The starting design is a 79-residue minibinder that sits against a DUF2185 domain-containing protein from Chitinophaga, using both of its end loops and its first and third helices.

Target sequence: MNKKFKLSAKEIVDLIPPMGGALATDKITVDGMKIGYMYREKPINELDSGWRFFEGDEGQEYTNNTKNSGVYNVNTIANYDPTIIPYLLMPIGTKMERIPGTNRFKEVFD

Starting binder: MRFLKVSDKERDELIKLAEEIIKEAEKLLKEKKKDGFNKEEALKIVEELVENLPEEYKGKIPPILKIIQFLLESLLYFN

The predicted pose of the binder on its target:
């Protein structure tokens, strides 16, 4: 375990009911940056919430490298950036971008 | 940016392959009579198994490894 996470286990509190796991890039958990892009996709298994969290400026090469991300309880990511909490019950297929300089996200469509 | 940049059909196929690779890795760990799982040991065995996949999977190795890492981390952190 070589990563230096911004939050320790003692700093994580229960902010939401259990939702399962999510992917988050190291931009969030190691670099301490705010989530700027998030989407919910079909879960890989029953333990997966479907949520994927990004700072927003990661390239595909960065995200292809498994060393640059990890799997966490959604609650853990909510501790890193609580501004995501109002959106966590949005359905599979939801894609959201942070409105720059705010605590709000807007839905985006491909 | 996407966690997996593959089609829906391909995604399901790669999940099945990833599960088979994990099962083989578990079998190899048991044959060495190791107690419990170390994530790093499991990932090393997985990387060897992935490198021995047929040539047709060469372009798909990144998404295969992403799925395997997700599955292994889910098992280690939620169980």
């Amino acid at each position: 375990m070589n990563k230096k996470f911004k939050l320790s286990a003692k700093e994580i509190v229960d902010l939401i009911p259990p939702m399962g796991g999510a992917l988050a890039t190291d931009k969030i958990t190691v670099d301490g940056m705010k989530i700027g892009y998030m989407y919910r996709e079909k879960p890989i298994n029953e333990l997966d919430s479907g949520w994927r969290f990004f700072e927003g400026d990661e390239g595909q090469e960065y995200t292809n490298n498994t060393k640059n991300s990890g799997v966490y309880n959604v609650n853990t990511i909510a501790n890193y950036d609580p501004t995501i909490i109002p959106y966590l019950l949005m359905p599979i297929g939801t894609k959201m971008e942070r409105i720059p300089g705010t605590n709000r996200f807007k839905e985006v469509f491909d | 940016m996407r966690f997996l940049k593959v089609s829906d059909k391909e995604r399901d196929e790669l999940i099945k392959l990833a599960e088979e690779i994990i099962k083989e890795a578990e079998k190899l760990l048991k044959e060495k009579k190791k107690d419990g799982f170390n994530k790093e040991e499991a990932l090393k065995i997985v990387e060897e198994l992935v490198e021995n996949l047929p040539e047709e999977y060469k372009g798909k190795i990144p998404p295969i490894l992403k799925i395997i890492q997700f599955l292994l981390e889910s098992l280690l952190y939620f169980n």

In the binder's opening loop, M1 rests against target Y37 and F54, and F3 makes a backbone hydrogen bond to target Y39. The third helix places K66 by target T63 and N64, and F70 against target I44 and V71. All structures and binding effects here are computed, and none is an experimental result.

Each mutant is built on and compared with the reference, the best design so far. Swaps are always in the binder.

## Mutant 1

Q: Is D to E at position 8 worth making for tighter binding?

A: Probably not; predicted binding looks unchanged. D8, in the first helix, has no stable target contact, and the longer glutamate only grazes target K42. The starting design remains the reference.

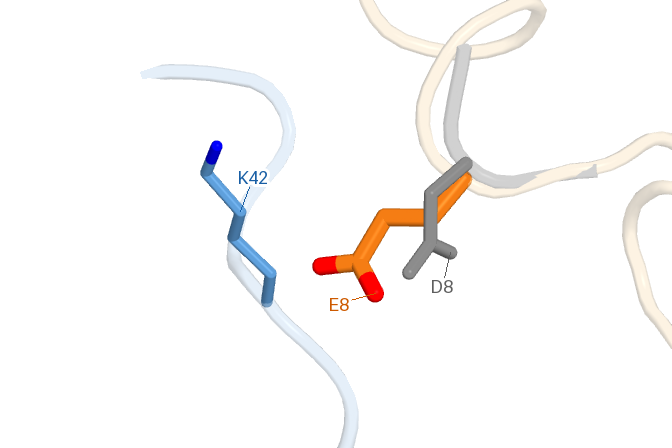
D to E at position 8 near target K42, with the old side chain gray, the new one orange and target residues blue. Each close-up shows one of several predicted models, with close polar atoms joined by dashes; the text follows the consensus of the predictions, so the two can differ.

## Mutant 2

Q: True or false: F to V at position 78 changes binding very little.

A: True, as modelled. In the closing loop, F78 lies against target G20, G21, L47 and N73. The smaller valine just brushes the last two, suggesting that the ring's packing is dispensable here.

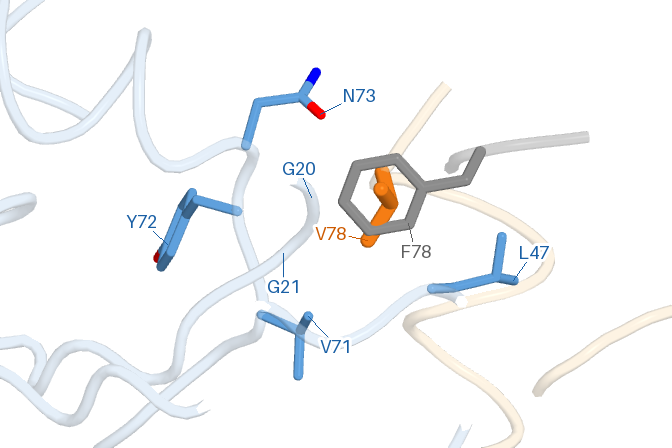
F to V at position 78, with target G21, L47 and N73.

## Mutant 3

Q: Does Y to F at position 77 hurt or help binding?

A: Neither, in the prediction. Without its hydroxyl, this loop residue goes from skimming target V71 to resting on target Y72 and N73, with no evident benefit.

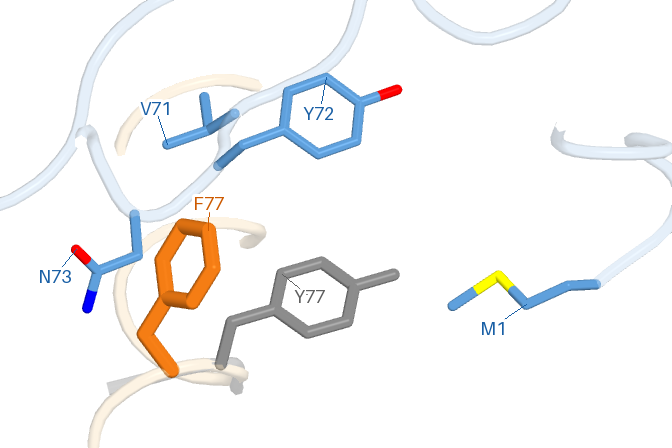
Y to F at position 77, with target V71, Y72 and N73.

## Mutant 4

Q: Is F to M at position 78 worth synthesizing?

A: Probably not; computed binding is about the same. Flexible, nonpolar methionine keeps the contacts with target G20, G21 and N73 but loses L47. The position again appears tolerant.

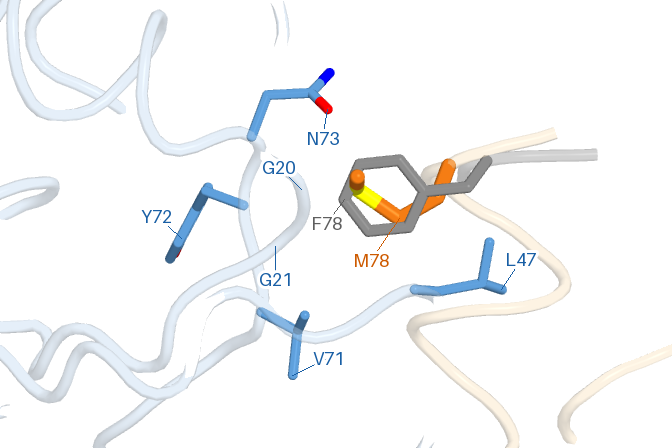
F to M at position 78, with target G20, G21, L47 and N73.

## Mutant 5

Q: True or false: R to E at position 2 with K to L at position 66 makes little difference.

A: False; predicted binding deteriorates. R2 sat near the like charge of target K95, while K66 hydrogen-bonded to target N64 and the T63 backbone. Leucine's side chain cannot make those bonds, but the mutant cannot be placed reliably on the target, and neither swap can be blamed alone.

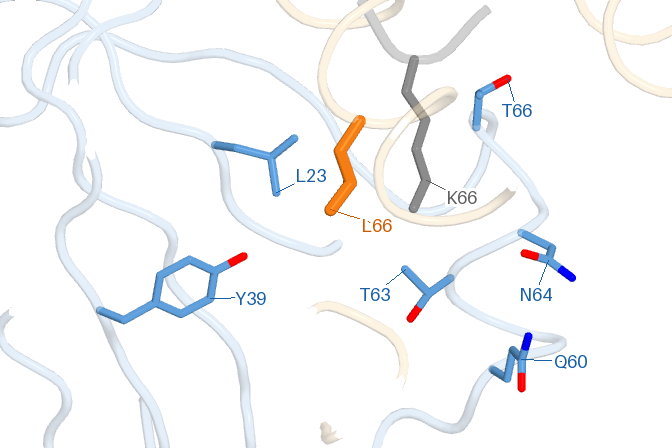
K to L at position 66, with target T63, N64 and T66.

## Mutant 6

Q: Do F to R at position 70 and E to V at position 73 hurt or help?

A: They hurt predicted binding badly. In the third helix, F70 lay against target I44, D48 and V71, and E73 hydrogen-bonded to the target V71 backbone. Putting a charge on a largely nonpolar patch and removing that bond could both be costly, though the mutant's placement is too uncertain to tell.

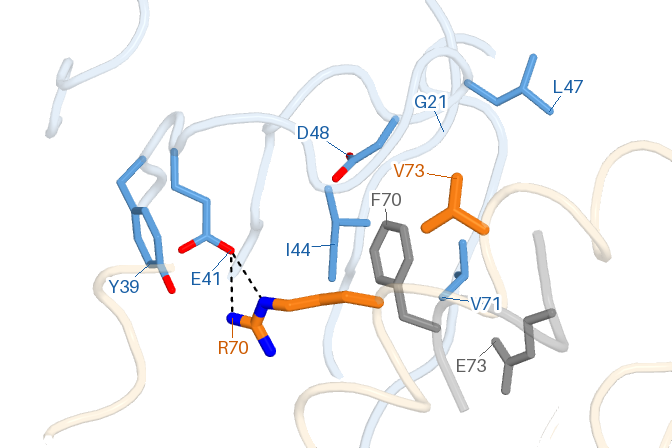
F to R at position 70 and E to V at position 73, with target I44, D48 and V71.

## Mutant 7

Q: Is E to D at position 40 with K to F at position 66 worth making?

A: Likely yes; predicted binding improves, and this becomes the reference. F66 trades lysine's hydrogen bonds for packing against target L23 and F54, nonpolar partners that suit a ring. In the second helix, D40 rests on the target's M1, which E40 only grazed. The binder also shifts, moving its F3 toward target G59, Q60 and T63. The two swaps' contributions cannot be separated.

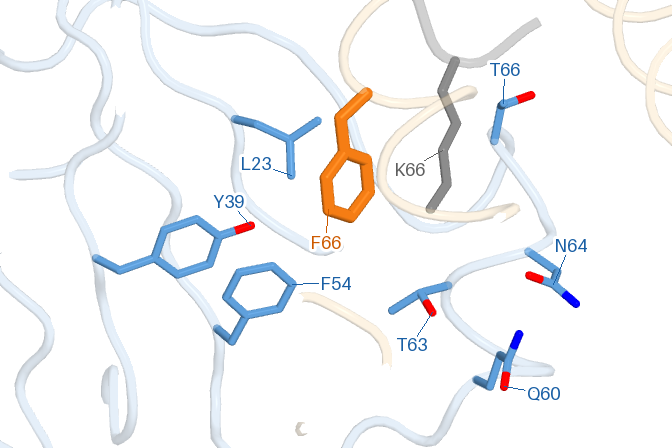
K to F at position 66, with target L23, F54, T63 and N64.

## Mutant 8

Q: True or false: R to N at position 2 with L to A at position 43 hardly affects binding.

A: False; modelled binding falls sharply. R2 brushed target D110, and L43, in the second helix, leaned on target T66. Neither shorter replacement holds a contact, and binder E47 loses its hydrogen bond to the target T66 backbone. Either swap could be responsible.

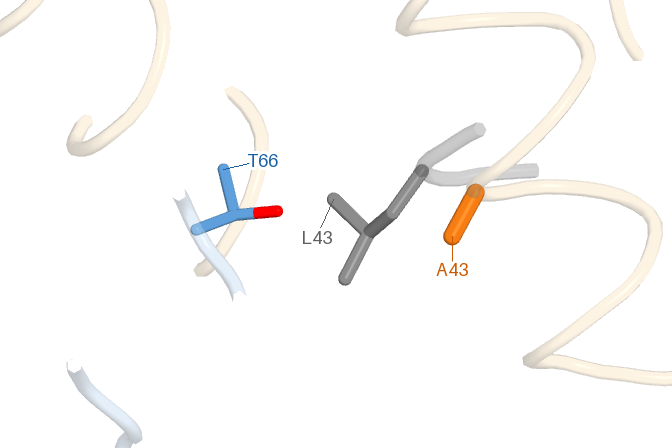
L to A at position 43, with target T66.

## Mutant 9

Q: Does M to K at position 1 hurt or help?

A: Neither, as computed, so the reference stands. Lysine's long chain keeps methionine's contacts with target Y37 and F54, and adds one with target E58 and a hydrogen bond to the G56 backbone. The binder shifts too, so gains and losses may cancel.

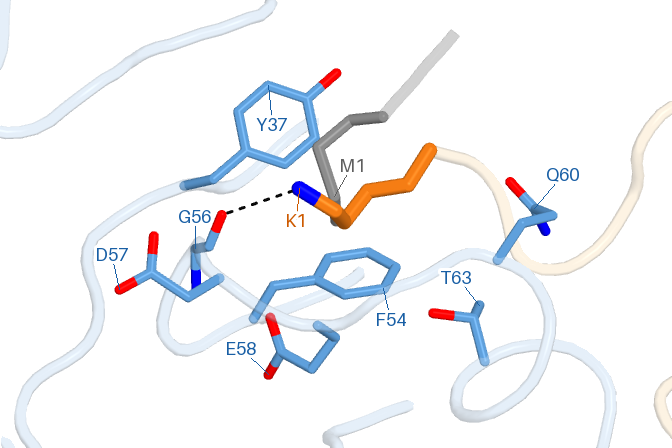
M to K at position 1, with target Y37, F54, G56 and E58.

## Mutant 10

Q: Is F to H at position 66 worth synthesizing?

A: Likely yes; binding is predicted to improve, making this the new reference. The residue leaves target L23 and F54 to rest on target T66 and hydrogen-bond to the T63 backbone. The binder shifts, bringing its M1 against target G59, Q60 and T63. Histidine may suit this site because it combines a ring with hydrogen bonding.

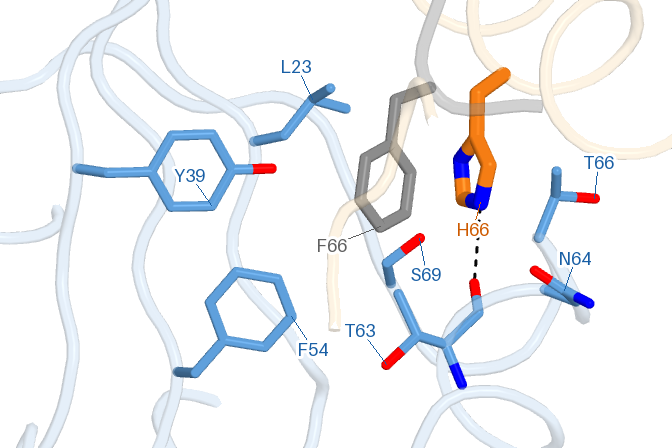
F to H at position 66, with target L23, F54, T63 and T66.

## Mutant 11

Q: True or false: R to Q at position 2 with L to I at position 65 changes little.

A: False; predicted binding is far weaker. In this reference, R2 lies against target Y39 and makes a backbone hydrogen bond to target Q60. Glutamine keeps neither contact. In the third helix, I65 settles against target N64 and T66, where leucine only skimmed T66, but that does not rescue the pair.

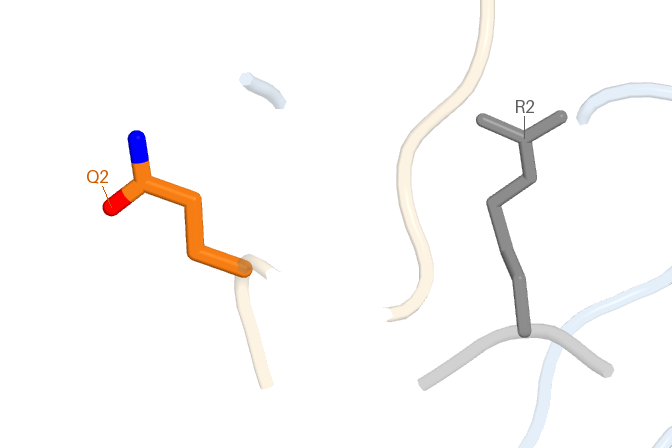
R to Q at position 2, with the old binder overlaid on the new pose.

## Mutant 12

Q: Do R to S at position 2 and D to E at position 8 hurt or help?

A: They hurt greatly in the model. Serine loses arginine's contacts with target Y39 and Q60, and position 8 has no lasting contact before or after. That points toward position 2 without isolating it.

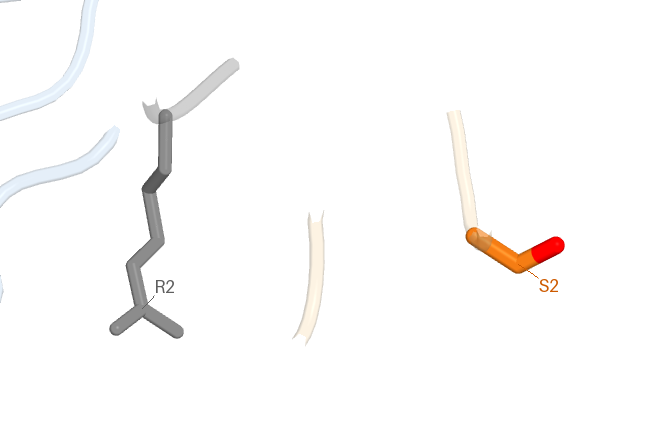
R to S at position 2, with the old binder superimposed on the new pose.

## Mutant 13

Q: Is R to S at position 2 with F to M at position 78 worth making?

A: No, it is expected to bind far worse. Position 2 again lets go, and in the shifted binder M78 holds none of phenylalanine's contacts with target G21, L47, V71, Y72 and N73.

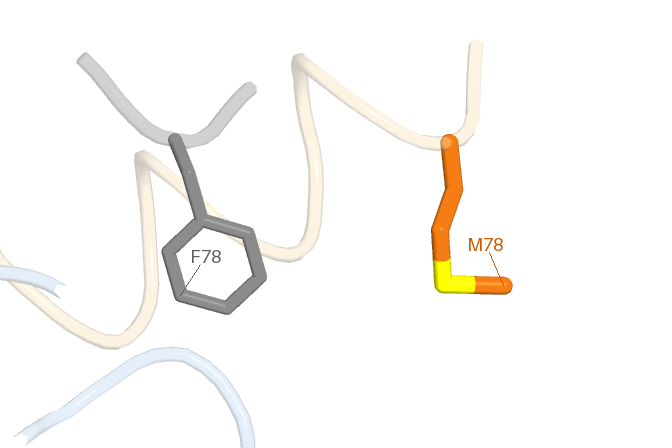
F to M at position 78, with the old binder overlaid on the new pose.

## Mutant 14

Q: True or false: R to S at position 2, alone, changes binding very little.

A: False; computed binding drops steeply, so this swap suffices without either earlier partner. The contacts with target Y39 and Q60 vanish, the pose shifts, and binder M1 leaves target G59, Q60 and T63.

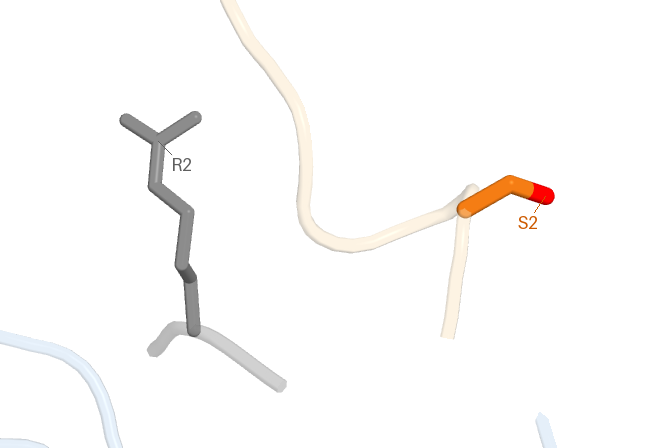
R to S at position 2, with the old binder aligned to the new pose.

## Mutant 15

Q: Does R to Q at position 2, alone, hurt or help?

A: It hurts predicted binding severely. Although longer than serine, glutamine also loses target Y39 and Q60, and binder M1 is similarly displaced. A fairly long polar side chain is apparently not enough.

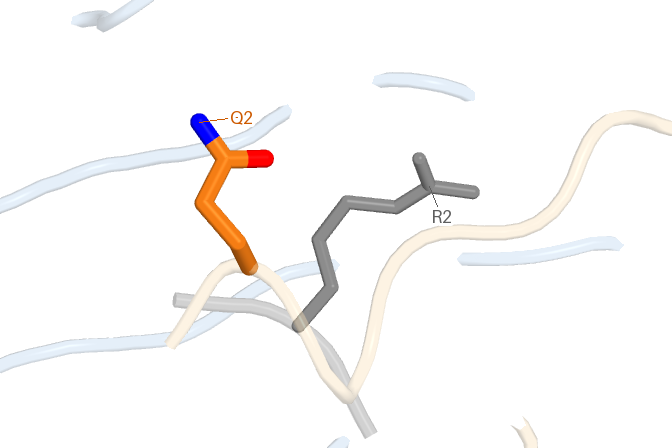
R to Q at position 2, with the old binder superimposed on the new pose.

## Mutant 16

Q: Is L to D at position 4 worth synthesizing?

A: No, modelled binding is much worse. L4, in the opening loop, rests on target I44. Aspartate gives up that nonpolar contact and puts a negative charge near target E41, a likely source of repulsion. A new salt bridge from binder R11 to target E41 does not compensate.

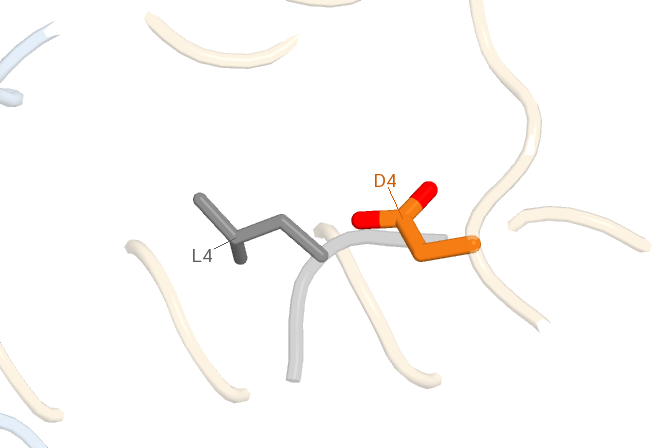
L to D at position 4, with the old binder overlaid on the new pose.

## Mutant 17

Q: True or false: M to K at position 1 with Q to R at position 69 makes little difference.

A: True, by prediction, and the reference stays. K1 gains a hydrogen bond to the target G56 backbone but loses target G59 and T63. In the third helix, R69 keeps glutamine's bonds to the target backbone at T66 and S69 and adds one to the S69 side chain. Extra hydrogen bonds need not help, since they replace bonds to water.

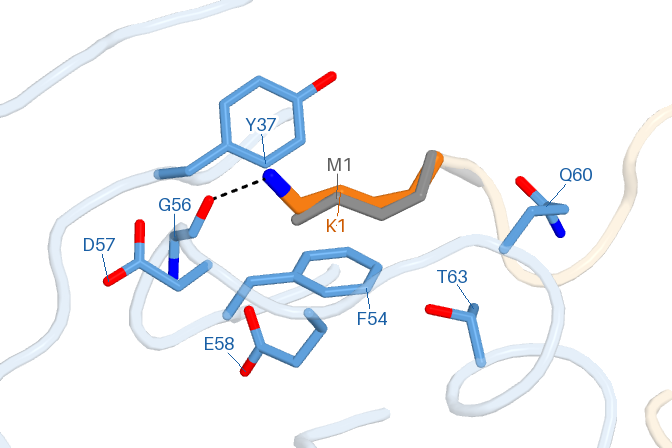
M to K at position 1, with target Y37, F54, G56 and Q60.

## Mutant 18

Q: Does R to T at position 2 hurt or help?

A: It hurts, with a large predicted loss. Short, branched threonine loses target Y39 and Q60, and the opening loop rearranges as it did with serine and glutamine. Arginine's reach and flat, charged tip, which suits aromatic rings, may help hold this loop in place.

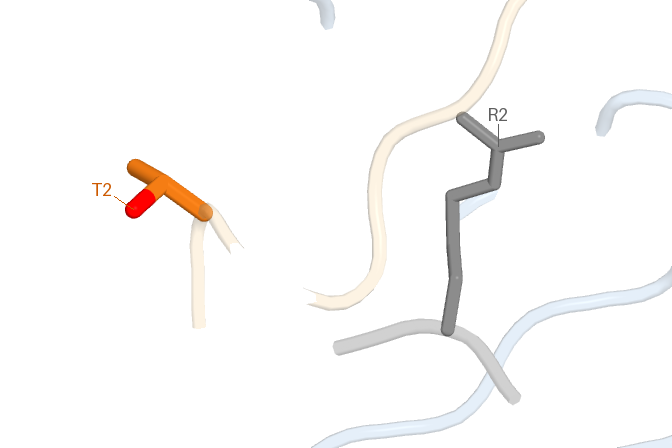
R to T at position 2, with the old binder aligned to the new pose.

## What this target wants

The best design is mutant 10, predicted to bind far better than the start. It carries E to D at position 40 and, by way of phenylalanine, K to H at position 66.

Final binder: MRFLKVSDKERDELIKLAEEIIKEAEKLLKEKKKDGFNKDEALKIVEELVENLPEEYKGKIPPILHIIQFLLESLLYFN

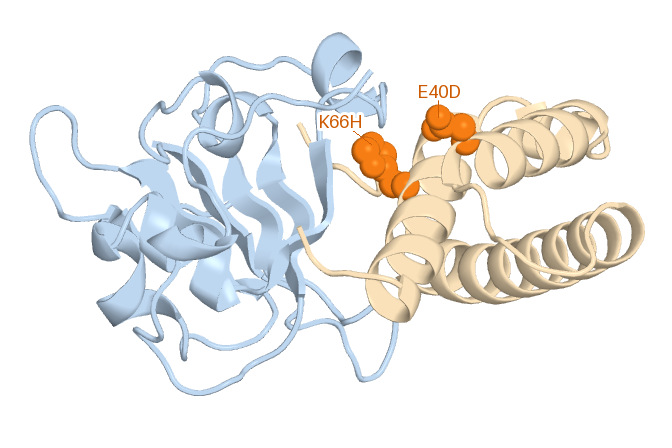
The final complex, with the target pale blue, the binder pale orange and the side chains that differ from the start as orange spheres.

The predictions favor an interface carried by the binder's opening loop and third helix. In the loop, they favor arginine at position 2 against target Y39 and nonpolar leucine at position 4 against target I44. Binder F3 sits among target L23, R52 and F54, though it is never swapped. In the helix, they favor histidine at position 66, bonded to the target T63 backbone, and probably a large nonpolar residue at position 70, which is tested only in a pair. The separate value of binder D40 is unknown.

Binder positions 1, 8, 69, 77 and 78 accept some swaps without predicted gain. The predictions argue against replacing R2 with a shorter polar residue, placing an acid at position 4 near target E41, or giving up F70 and E73 together.